# Nanobody design review: ferrous iron transport protein A

The target is ferrous iron transport protein A from Actinomyces.

Target sequence: MNTSSQSHGPHSGAGEETRLSDLRPGHCATITGVGAESPDPAQARLTRRLQDLGLIPGRTISASRRAPLGDPTVFTVADYELCLRRSDAEQVRITAARKEADS

Starting nanobody, numbered sequentially along the chain: EVQLVESGGGVVQPGGSLRLSCAASGFTIDNYYLYWYRQAAGIERELIASITDGGSTKYVDSVKGRFTISRDNSENTMYLQMNSLRAEDTGLYYCTAVFAGIGPVRRSGFEYWGQGTLVTVSS

Predicted starting complex, target first:
């Protein structure tokens, strides 16, 4: 199954990957990958920016605030807040979302 | 100091027109989504129009076709052209800027609000 989705890291048999653009405020997930294979220089630049901002596989990321009309969203990663538009967040793959524990 | 300052409000007859301005200082609007809200007395503020950093616009149905949001990054200013004004358009009009770039953001730099400009539509 899922040979139709064997590009850079979609369904590897561990279940479906969710995109960071789908993470709603109050939820968190673990980053599984960043970027897509693309000859488009703009996509390559976006991928490098996201990696430089510390969006690294294995890190936990949570959604904290969302602007009016649902875009952009502020995320928390590595003790800082990071603003991303939906189109940018679509380039970040995550595990299934889970609710943050109330503190 | 960072500010958004609205201007252009006033008293106008039904069917009239007003042009509101929202001038930013202390930051540039280039990487911001910009919004107009209005608030009638005793009612919650209502988002009425938005414009992205790329110029794409959205409106609520009650103002569609009558109001036009626009931005001029070289003047660091956003506008709301209001035509065919009605009594129900009376209220305080606020502008808002929300950071829409990619990158780190501090809470105070994500969202800015103006103080509002009063529009009164009365005969």
């Amino acid at each position: 199954m899922n040979t139709s989705s064997q590009s850079h890291g979609p369904h590897s048999g561990a279940g479906e990957e969710t995109r960071l653009s789908d993470l709603r405020p109050g939820h968190c997930a673990t980053i599984t990958g960043v970027g897509a294979e693309s000859p488009d220089p703009a996509q390559a630049r976006l991928t490098r920016r996201l990696q430089d901002l510390g969006l690294i596989p294995g890190r936990t990321i949570s959604a904290s605030r969302r602007a009016p009309l649902g875009d952009p969203t502020v995320f928390t990663v590595a003790d800082y807040e990071l603003c991303l538009r939906r189109s940018d967040a679509e380039q970040v793959r995550i595990t299934a979302a889970r609710k943050e524990a109330d503190s | 100091e960072v500010q958004l300052v609205e201007s252009g409000g006033g008293v106008v007859q039904p069917g009239g027109s007003l042009r509101l301005s929202c001038a930013a200082s202390g930051f540039t609007i280039d990487n911001y989504y910009l919004y107009w809200y209005r608030q009638a007395a005793g009612i919650e503020r209502e988002l009425i129009a938005s414009i992205t950093d790329g110029g794409s616009t959205k409106y609520v149905d009650s103002v569609k076709g009558r109001f036009t949001i626009s931005r001029d990054n070289s003047e660091n200013t956003m506008y709301l052209q209001m035509n065919s004004l009605r009594a129900e358009d009376t209220g305080l009009y606020y502008c808002t800027a929300v950071f829409a770039g990619i990158g780190p953001v501090r809470r105070s730099g994500f969202e800015y609000w103006g103080q509002g400009t009063l529009v009164t539509v009365s005969s």

All structures and binding effects here are computed predictions, and experiments might tell a different story.

## CDR3 along the target's strand

The first variant, Val105Gln + Arg107Ile in the binder's CDR3, is predicted to be harmful, so the starting design remains the baseline. Val105 packs against target Val74, Glu81 and Cys83 and pairs its backbone with that of Glu81, while binder Arg107 forms a salt bridge to the same glutamate. The variant has no reliable pose, plausibly because it makes a hydrophobic contact polar and removes a charge pair.

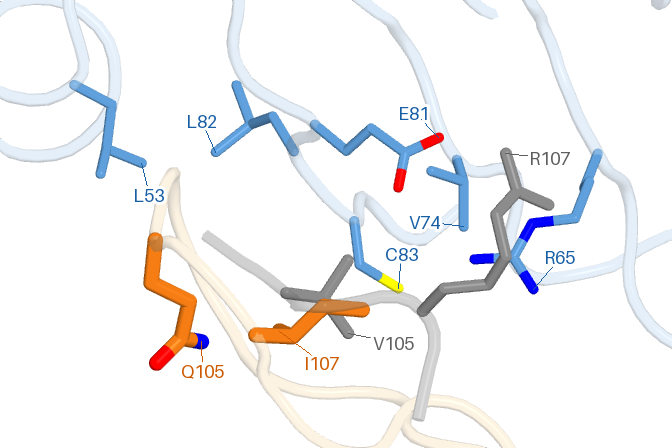
Val105Gln + Arg107Ile laid onto the baseline pose near target Val74, Glu81 and Cys83, with old side chains gray, new ones orange and target residues blue. Each close-up shows one of several predicted models, with close polar atoms joined by dashes; the description keeps to bonds found in a majority of the models.

Gly101Lys + Ser108Asp, also in CDR3, is predicted to be very helpful and becomes the baseline. Binder position 101 only grazes target Cys83 before and after, and position 108 has no lasting contact in either form. The contacts do not explain this large gain or show which swap supplies it.

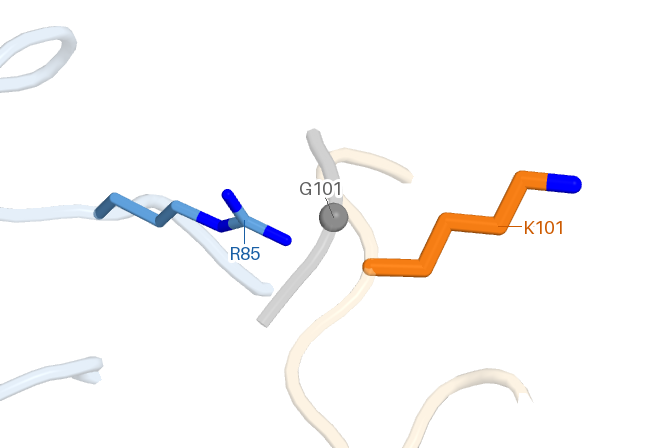
Gly101Lys beside target Arg85.

On that baseline, Ala100Gly is predicted to be very harmful and is dropped. This CDR3 residue keeps its backbone hydrogen bond to target Arg85 but no longer packs against target Pro72. A new backbone hydrogen bond from binder Ile102 to target Arg49 does not compensate. The alanine methyl probably fills a small space, and glycine may also loosen the loop.

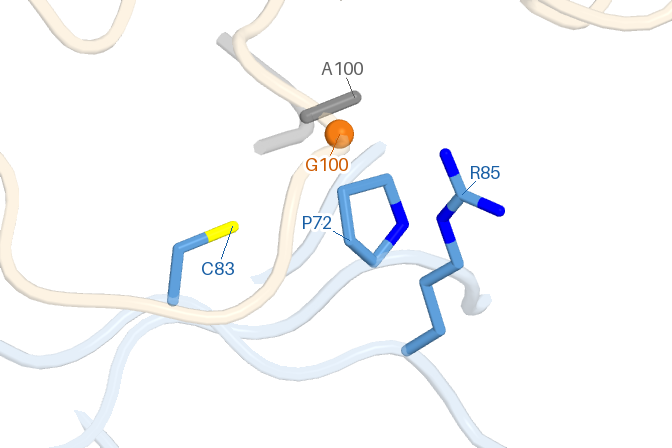
Ala100Gly with target Pro72, Cys83 and Arg85.

Ala100Tyr + Pro104Asn is predicted to be very harmful too. In the baseline, Ala100 rests on target Pro72 and Pro104 on target Leu82; the variant cannot be placed with confidence. Tyrosine may be too large for the alanine's space, while asparagine gives up proline's rigidity and nonpolar ring. Either could account for the loss.

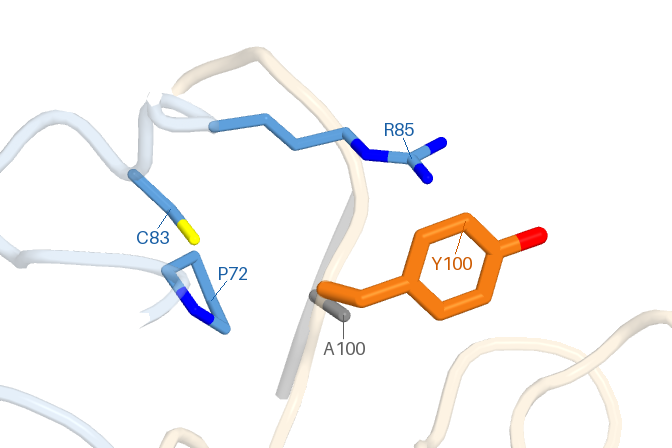
Ala100Tyr with target Pro72, Cys83 and Arg85.

## CDR1 near target Pro72

Pairing a CDR1 swap with one in CDR3, Tyr33Trp + Val105Ile is predicted to be harmful and is not kept. Trp33 retains tyrosine's contact with target Pro72 and adds Arg85. Ile105 holds the backbone bond to target Glu81 but no longer packs against that residue. Elsewhere, binder Val98 and Phe110 gain contact with target Pro72 as binder Ala100 loses it, and binder Tyr35 leaves target Pro68. The added bulk seems to shift how the nanobody sits.

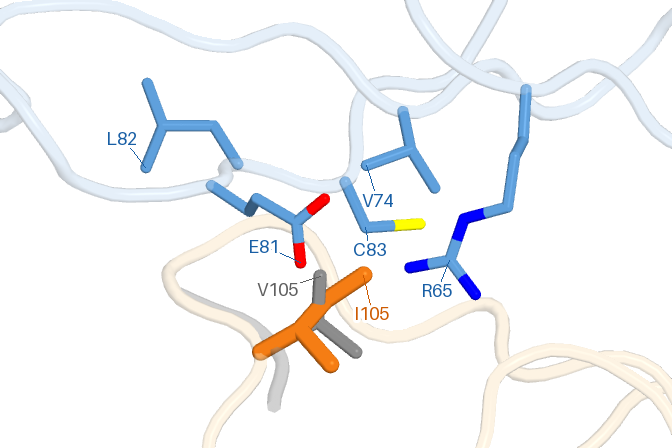
Val105Ile among target Val74, Glu81 and Cys83.

With a different CDR3 partner, Tyr33Trp + Gly109Asp is predicted to be helpful, and both swaps enter the baseline. Where tyrosine meets only target Pro72, the broader indole spans Asp71, Pro72 and Arg85. Binder position 109 makes no stable contact as glycine or aspartate. Wider aromatic packing is a reasonable explanation, although an indirect contribution from Asp109 cannot be excluded.

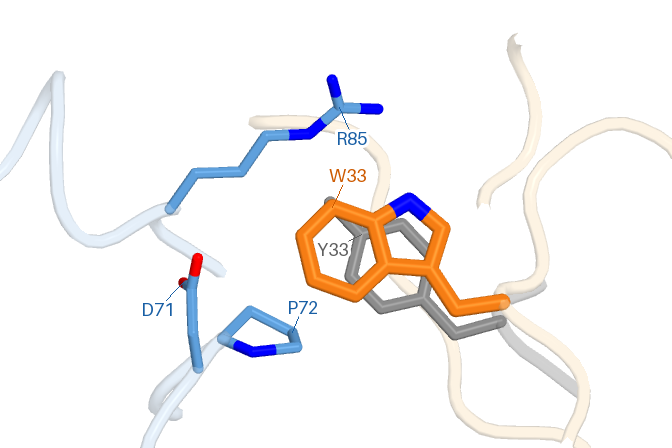
Tyr33Trp against target Asp71, Pro72 and Arg85.

## The strand pairing and its flanking salt bridges

In CDR3, Ile102Leu + Gly103Arg is predicted to be very harmful, leaving the baseline unchanged. Ile102 lies against Arg49, Leu53 and Asp88 of the target's helices and Leu84 of its strand, and Gly103 bonds backbone to backbone with target Cys83. No dependable pose emerges after the swaps. Leucine's different branching may fit poorly, or arginine may crowd the paired backbones.

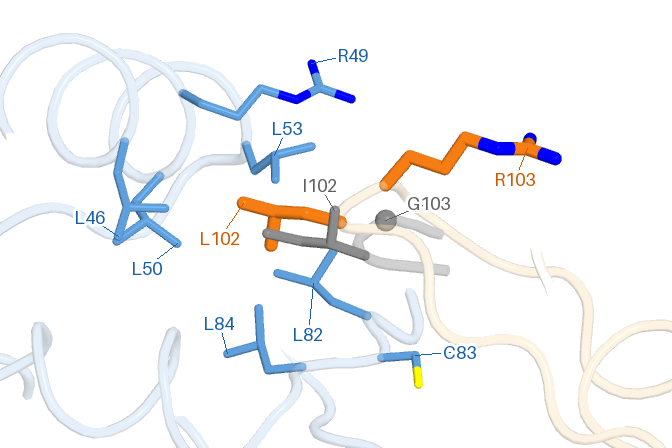
Ile102Leu + Gly103Arg near target Arg49, Leu53, Cys83 and Leu84.

The single CDR3 swap Arg107Glu is predicted to be very harmful and is discarded. Arg107 holds target Glu81 through both a salt bridge and a backbone hydrogen bond, whereas the variant has no convincing placement. Putting one carboxylate next to another likely turns attraction into repulsion.

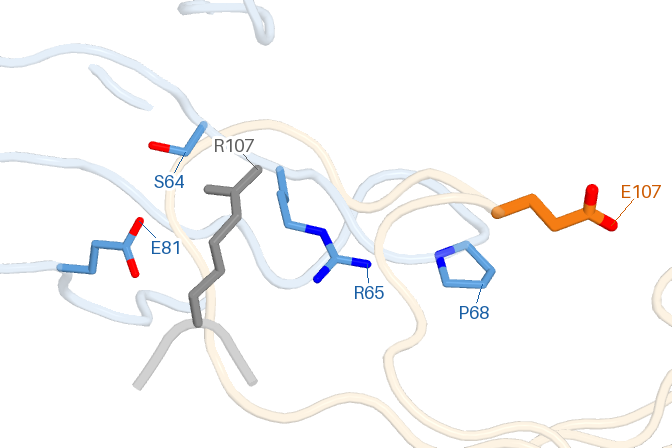
Arg107Glu laid onto the baseline pose near target Arg65 and Glu81.

Phe99Ile + Val105Thr, again in CDR3, is predicted to be very harmful. Both original side chains touch target Cys83, and Val105 also meets target Val74. The variant's pose is uncertain. Threonine has nearly valine's shape but brings a hydroxyl to a nonpolar patch, and isoleucine lacks phenylalanine's reach, so poorer hydrophobic packing from either is a likely cause.

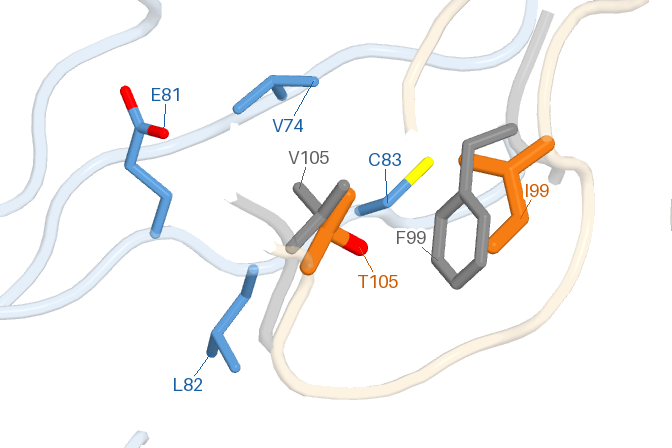
Phe99Ile + Val105Thr with target Val74, Glu81 and Cys83.

Spanning CDR2 and CDR3, Asp53Tyr + Ala100Gln is predicted to be very harmful, and the baseline stands. Target Arg85 ordinarily receives a salt bridge from binder Asp53 and a backbone hydrogen bond from binder Ala100. The variant finds no trustworthy pose. Tyrosine cannot supply the negative charge, and glutamine may overfill the space beside target Pro72.

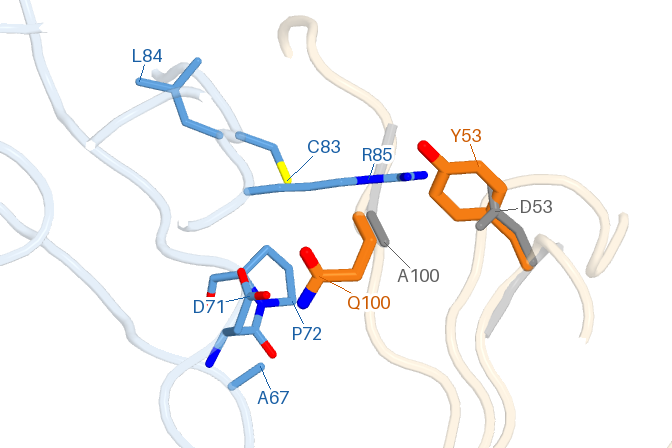
Asp53Tyr + Ala100Gln laid onto the baseline pose near target Pro72, Cys83 and Arg85.

## The aromatic contacts and the middle of CDR3

Lys101Gly + Phe110Trp is predicted to be harmless, with no clear gain, so it is not carried forward. Phe110 touches target Arg65 and Val74, and tryptophan extends this to Arg66 and Ala67. Binder Pro104 also gains target Leu53, and binder Arg107 gains target Arg65. Gly101 gives up only a faint contact with target Arg85. The swaps may both be neutral, or their effects may cancel.

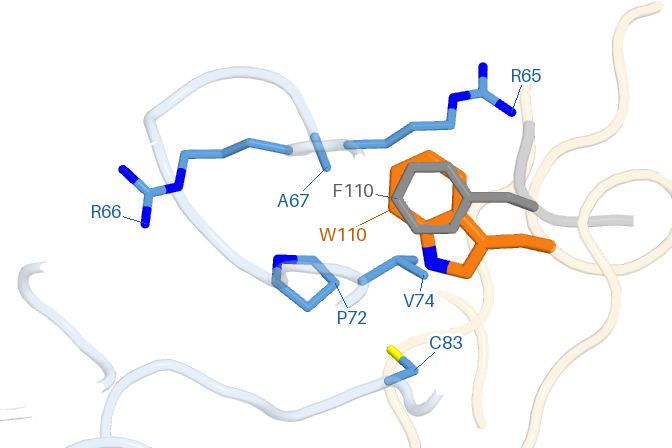
Phe110Trp with target Arg65, Arg66, Ala67 and Val74.

Restoring two starting residues, Trp33Tyr + Lys101Gly is predicted to be harmful, and the baseline keeps Trp33 and Lys101. Tyrosine retains target Pro72 but loses Asp71 and Arg85, while position 101 again stops brushing target Arg85. This fits a benefit from the larger ring, though the loss cannot be assigned to one swap.

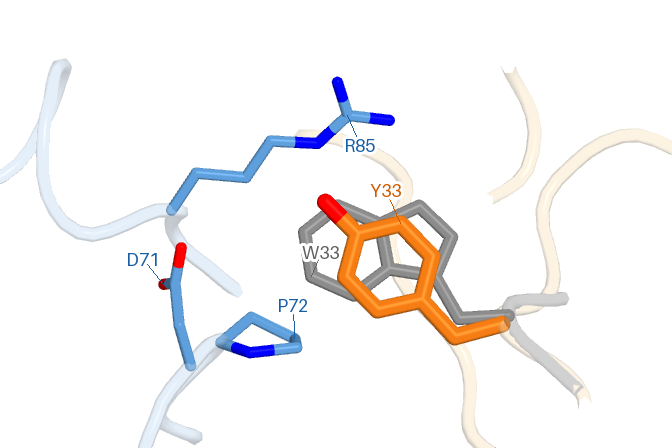
Trp33Tyr against target Asp71, Pro72 and Arg85.

Gly103Glu + Val105Ile is predicted to be very harmful and is set aside. These CDR3 positions make the backbone pairings with target Cys83 and Glu81, respectively, and the variant cannot be positioned reliably. Both variants that replace Gly103 fare badly despite opposite charges, which suggests a need for glycine's size or backbone freedom. Each carries a second swap, however.

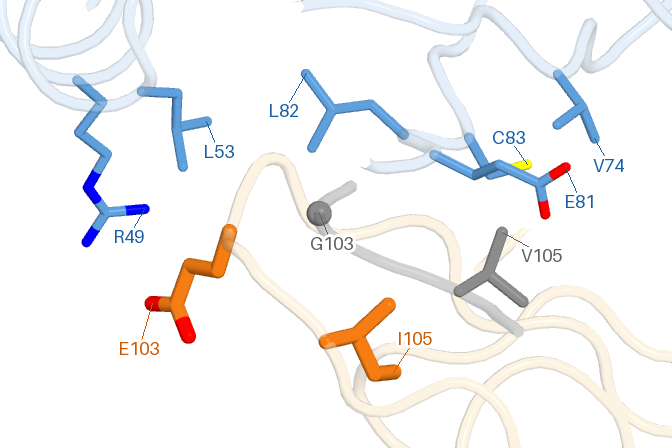
Gly103Glu + Val105Ile near target Leu53, Val74, Glu81 and Cys83.

On its own, Phe110Trp is predicted to be helpful and joins the baseline. The indole again adds target Arg66 and Ala67 to the contacts with Arg65 and Val74, and binder Pro104 picks up target Leu53. A larger flat ring probably covers this strand surface better. Since the same swap brings no gain alongside Lys101Gly, binder Lys101 appears to contribute despite its sparse contacts.

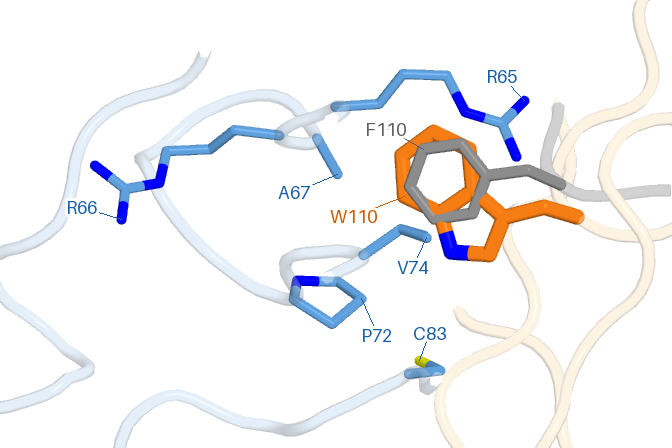
Phe110Trp beside target Arg65, Arg66, Ala67 and Val74.

## The nonpolar surface from target Ala67 to Val74

At the base of CDR3, Val98Asp is predicted to be very harmful and is not retained. Valine sits against target Ala67 and Pro72, and with aspartate there is no credible pose. Burying a carboxylate against these nonpolar residues would likely strip its water without offering a partner.

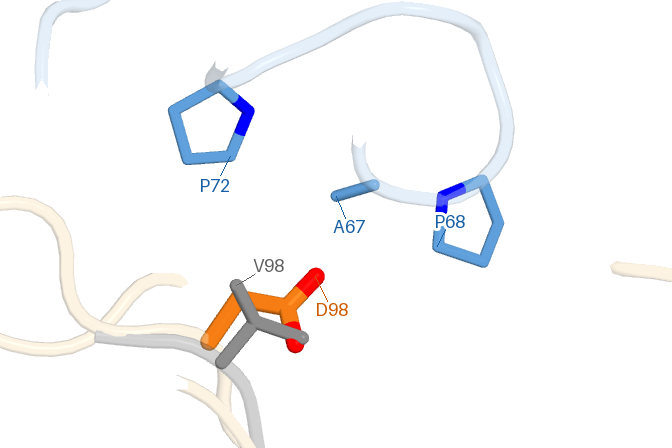
Val98Asp near target Ala67, Pro68 and Pro72.

Tyr35Asp + Asp53Glu, in CDR1 and CDR2, is predicted to be very harmful as well. Tyr35 packs against target Pro68, whereas aspartate merely skims target Leu69. Glu53 preserves the salt bridge to target Arg85, but binder Trp33 loses that arginine and binder Arg107 loses its bridge to target Glu81. Binder Trp110 trades target Arg66 for Ser64 and Glu81. Removing the ring, lengthening the acid, or both may unsettle the wider interface.

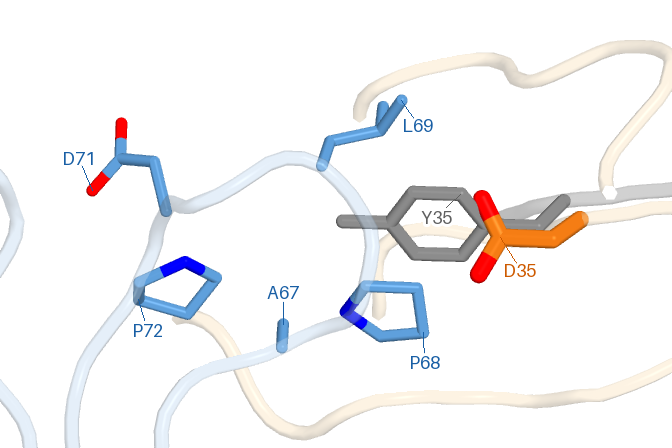
Tyr35Asp beside target Pro68 and Leu69.

The CDR3 pair Val105Lys + Trp110Asp is predicted to be very harmful, so the baseline holds. Val105 and Trp110 share target Val74, with the valine also covering target Glu81 and Cys83 and the indole covering target Arg65 through Ala67. The variant has no well-defined pose. Although target Glu81 and Arg65 offer complementary charges, these apparently cannot substitute for hydrophobic packing.

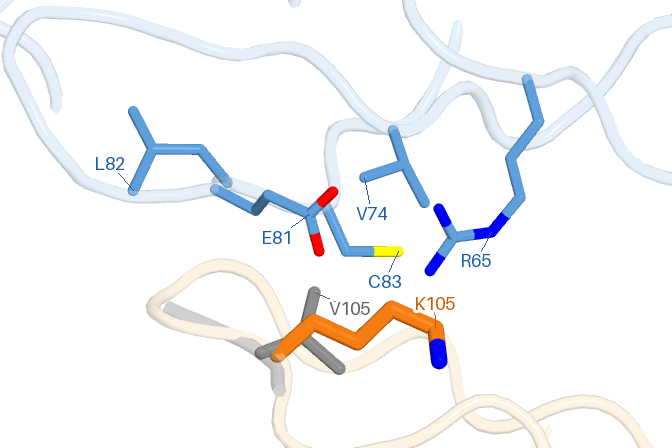
Val105Lys among target Val74, Glu81 and Cys83.

## The whole interface

The best design carries Tyr33Trp + Gly101Lys + Ser108Asp + Gly109Asp + Phe110Trp. It is predicted to be far better than the start, and its interface is modelled with confidence.

Its sequence: EVQLVESGGGVVQPGGSLRLSCAASGFTIDNYWLYWYRQAAGIERELIASITDGGSTKYVDSVKGRFTISRDNSENTMYLQMNSLRAEDTGLYYCTAVFAKIGPVRRDDWEYWGQGTLVTVSS

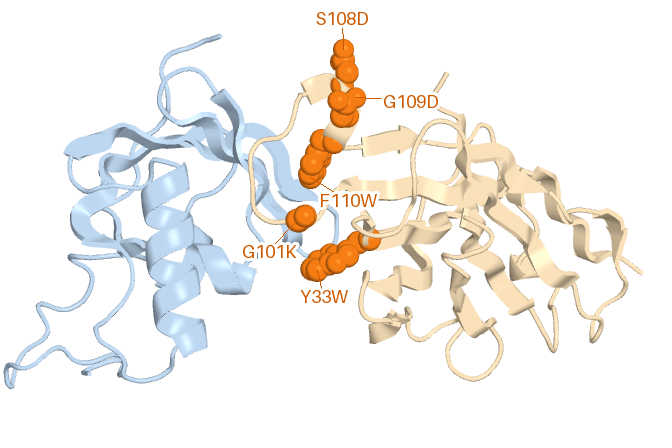
The whole complex, with the target pale blue, the binder pale orange and side chains that differ from the start as orange spheres.

The predictions favor a CDR3 that pairs its backbone with target Cys83 and Glu81 through Gly103 and Val105. Around that pairing they favor closely fitted nonpolar residues: binder Val98 and Ala100 against target Pro72, binder Phe99 against target Cys83, and binder Ile102 and Pro104 against target Leu53. Two salt bridges flank this core, from binder Asp53 to target Arg85 and from binder Arg107 to target Glu81. Single swaps support Val98, Ala100 and Arg107 directly, while the rest depend on paired swaps.

Aromatic rings are favored at binder positions 33, 35 and 110, covering the target from Arg65 to Val74, with the clearest evidence for Trp110. The binder's framework Leu47 touches target Leu69 but is untested. Binder Lys101 appears worth keeping, whereas the separate value of Asp108 and Asp109 is unknown.

The predictions argue against charged or polar replacements at the binder's hydrophobic contacts, an acid at 107, a long side chain at 103, and either removing the methyl at 100 or replacing it with something bulky.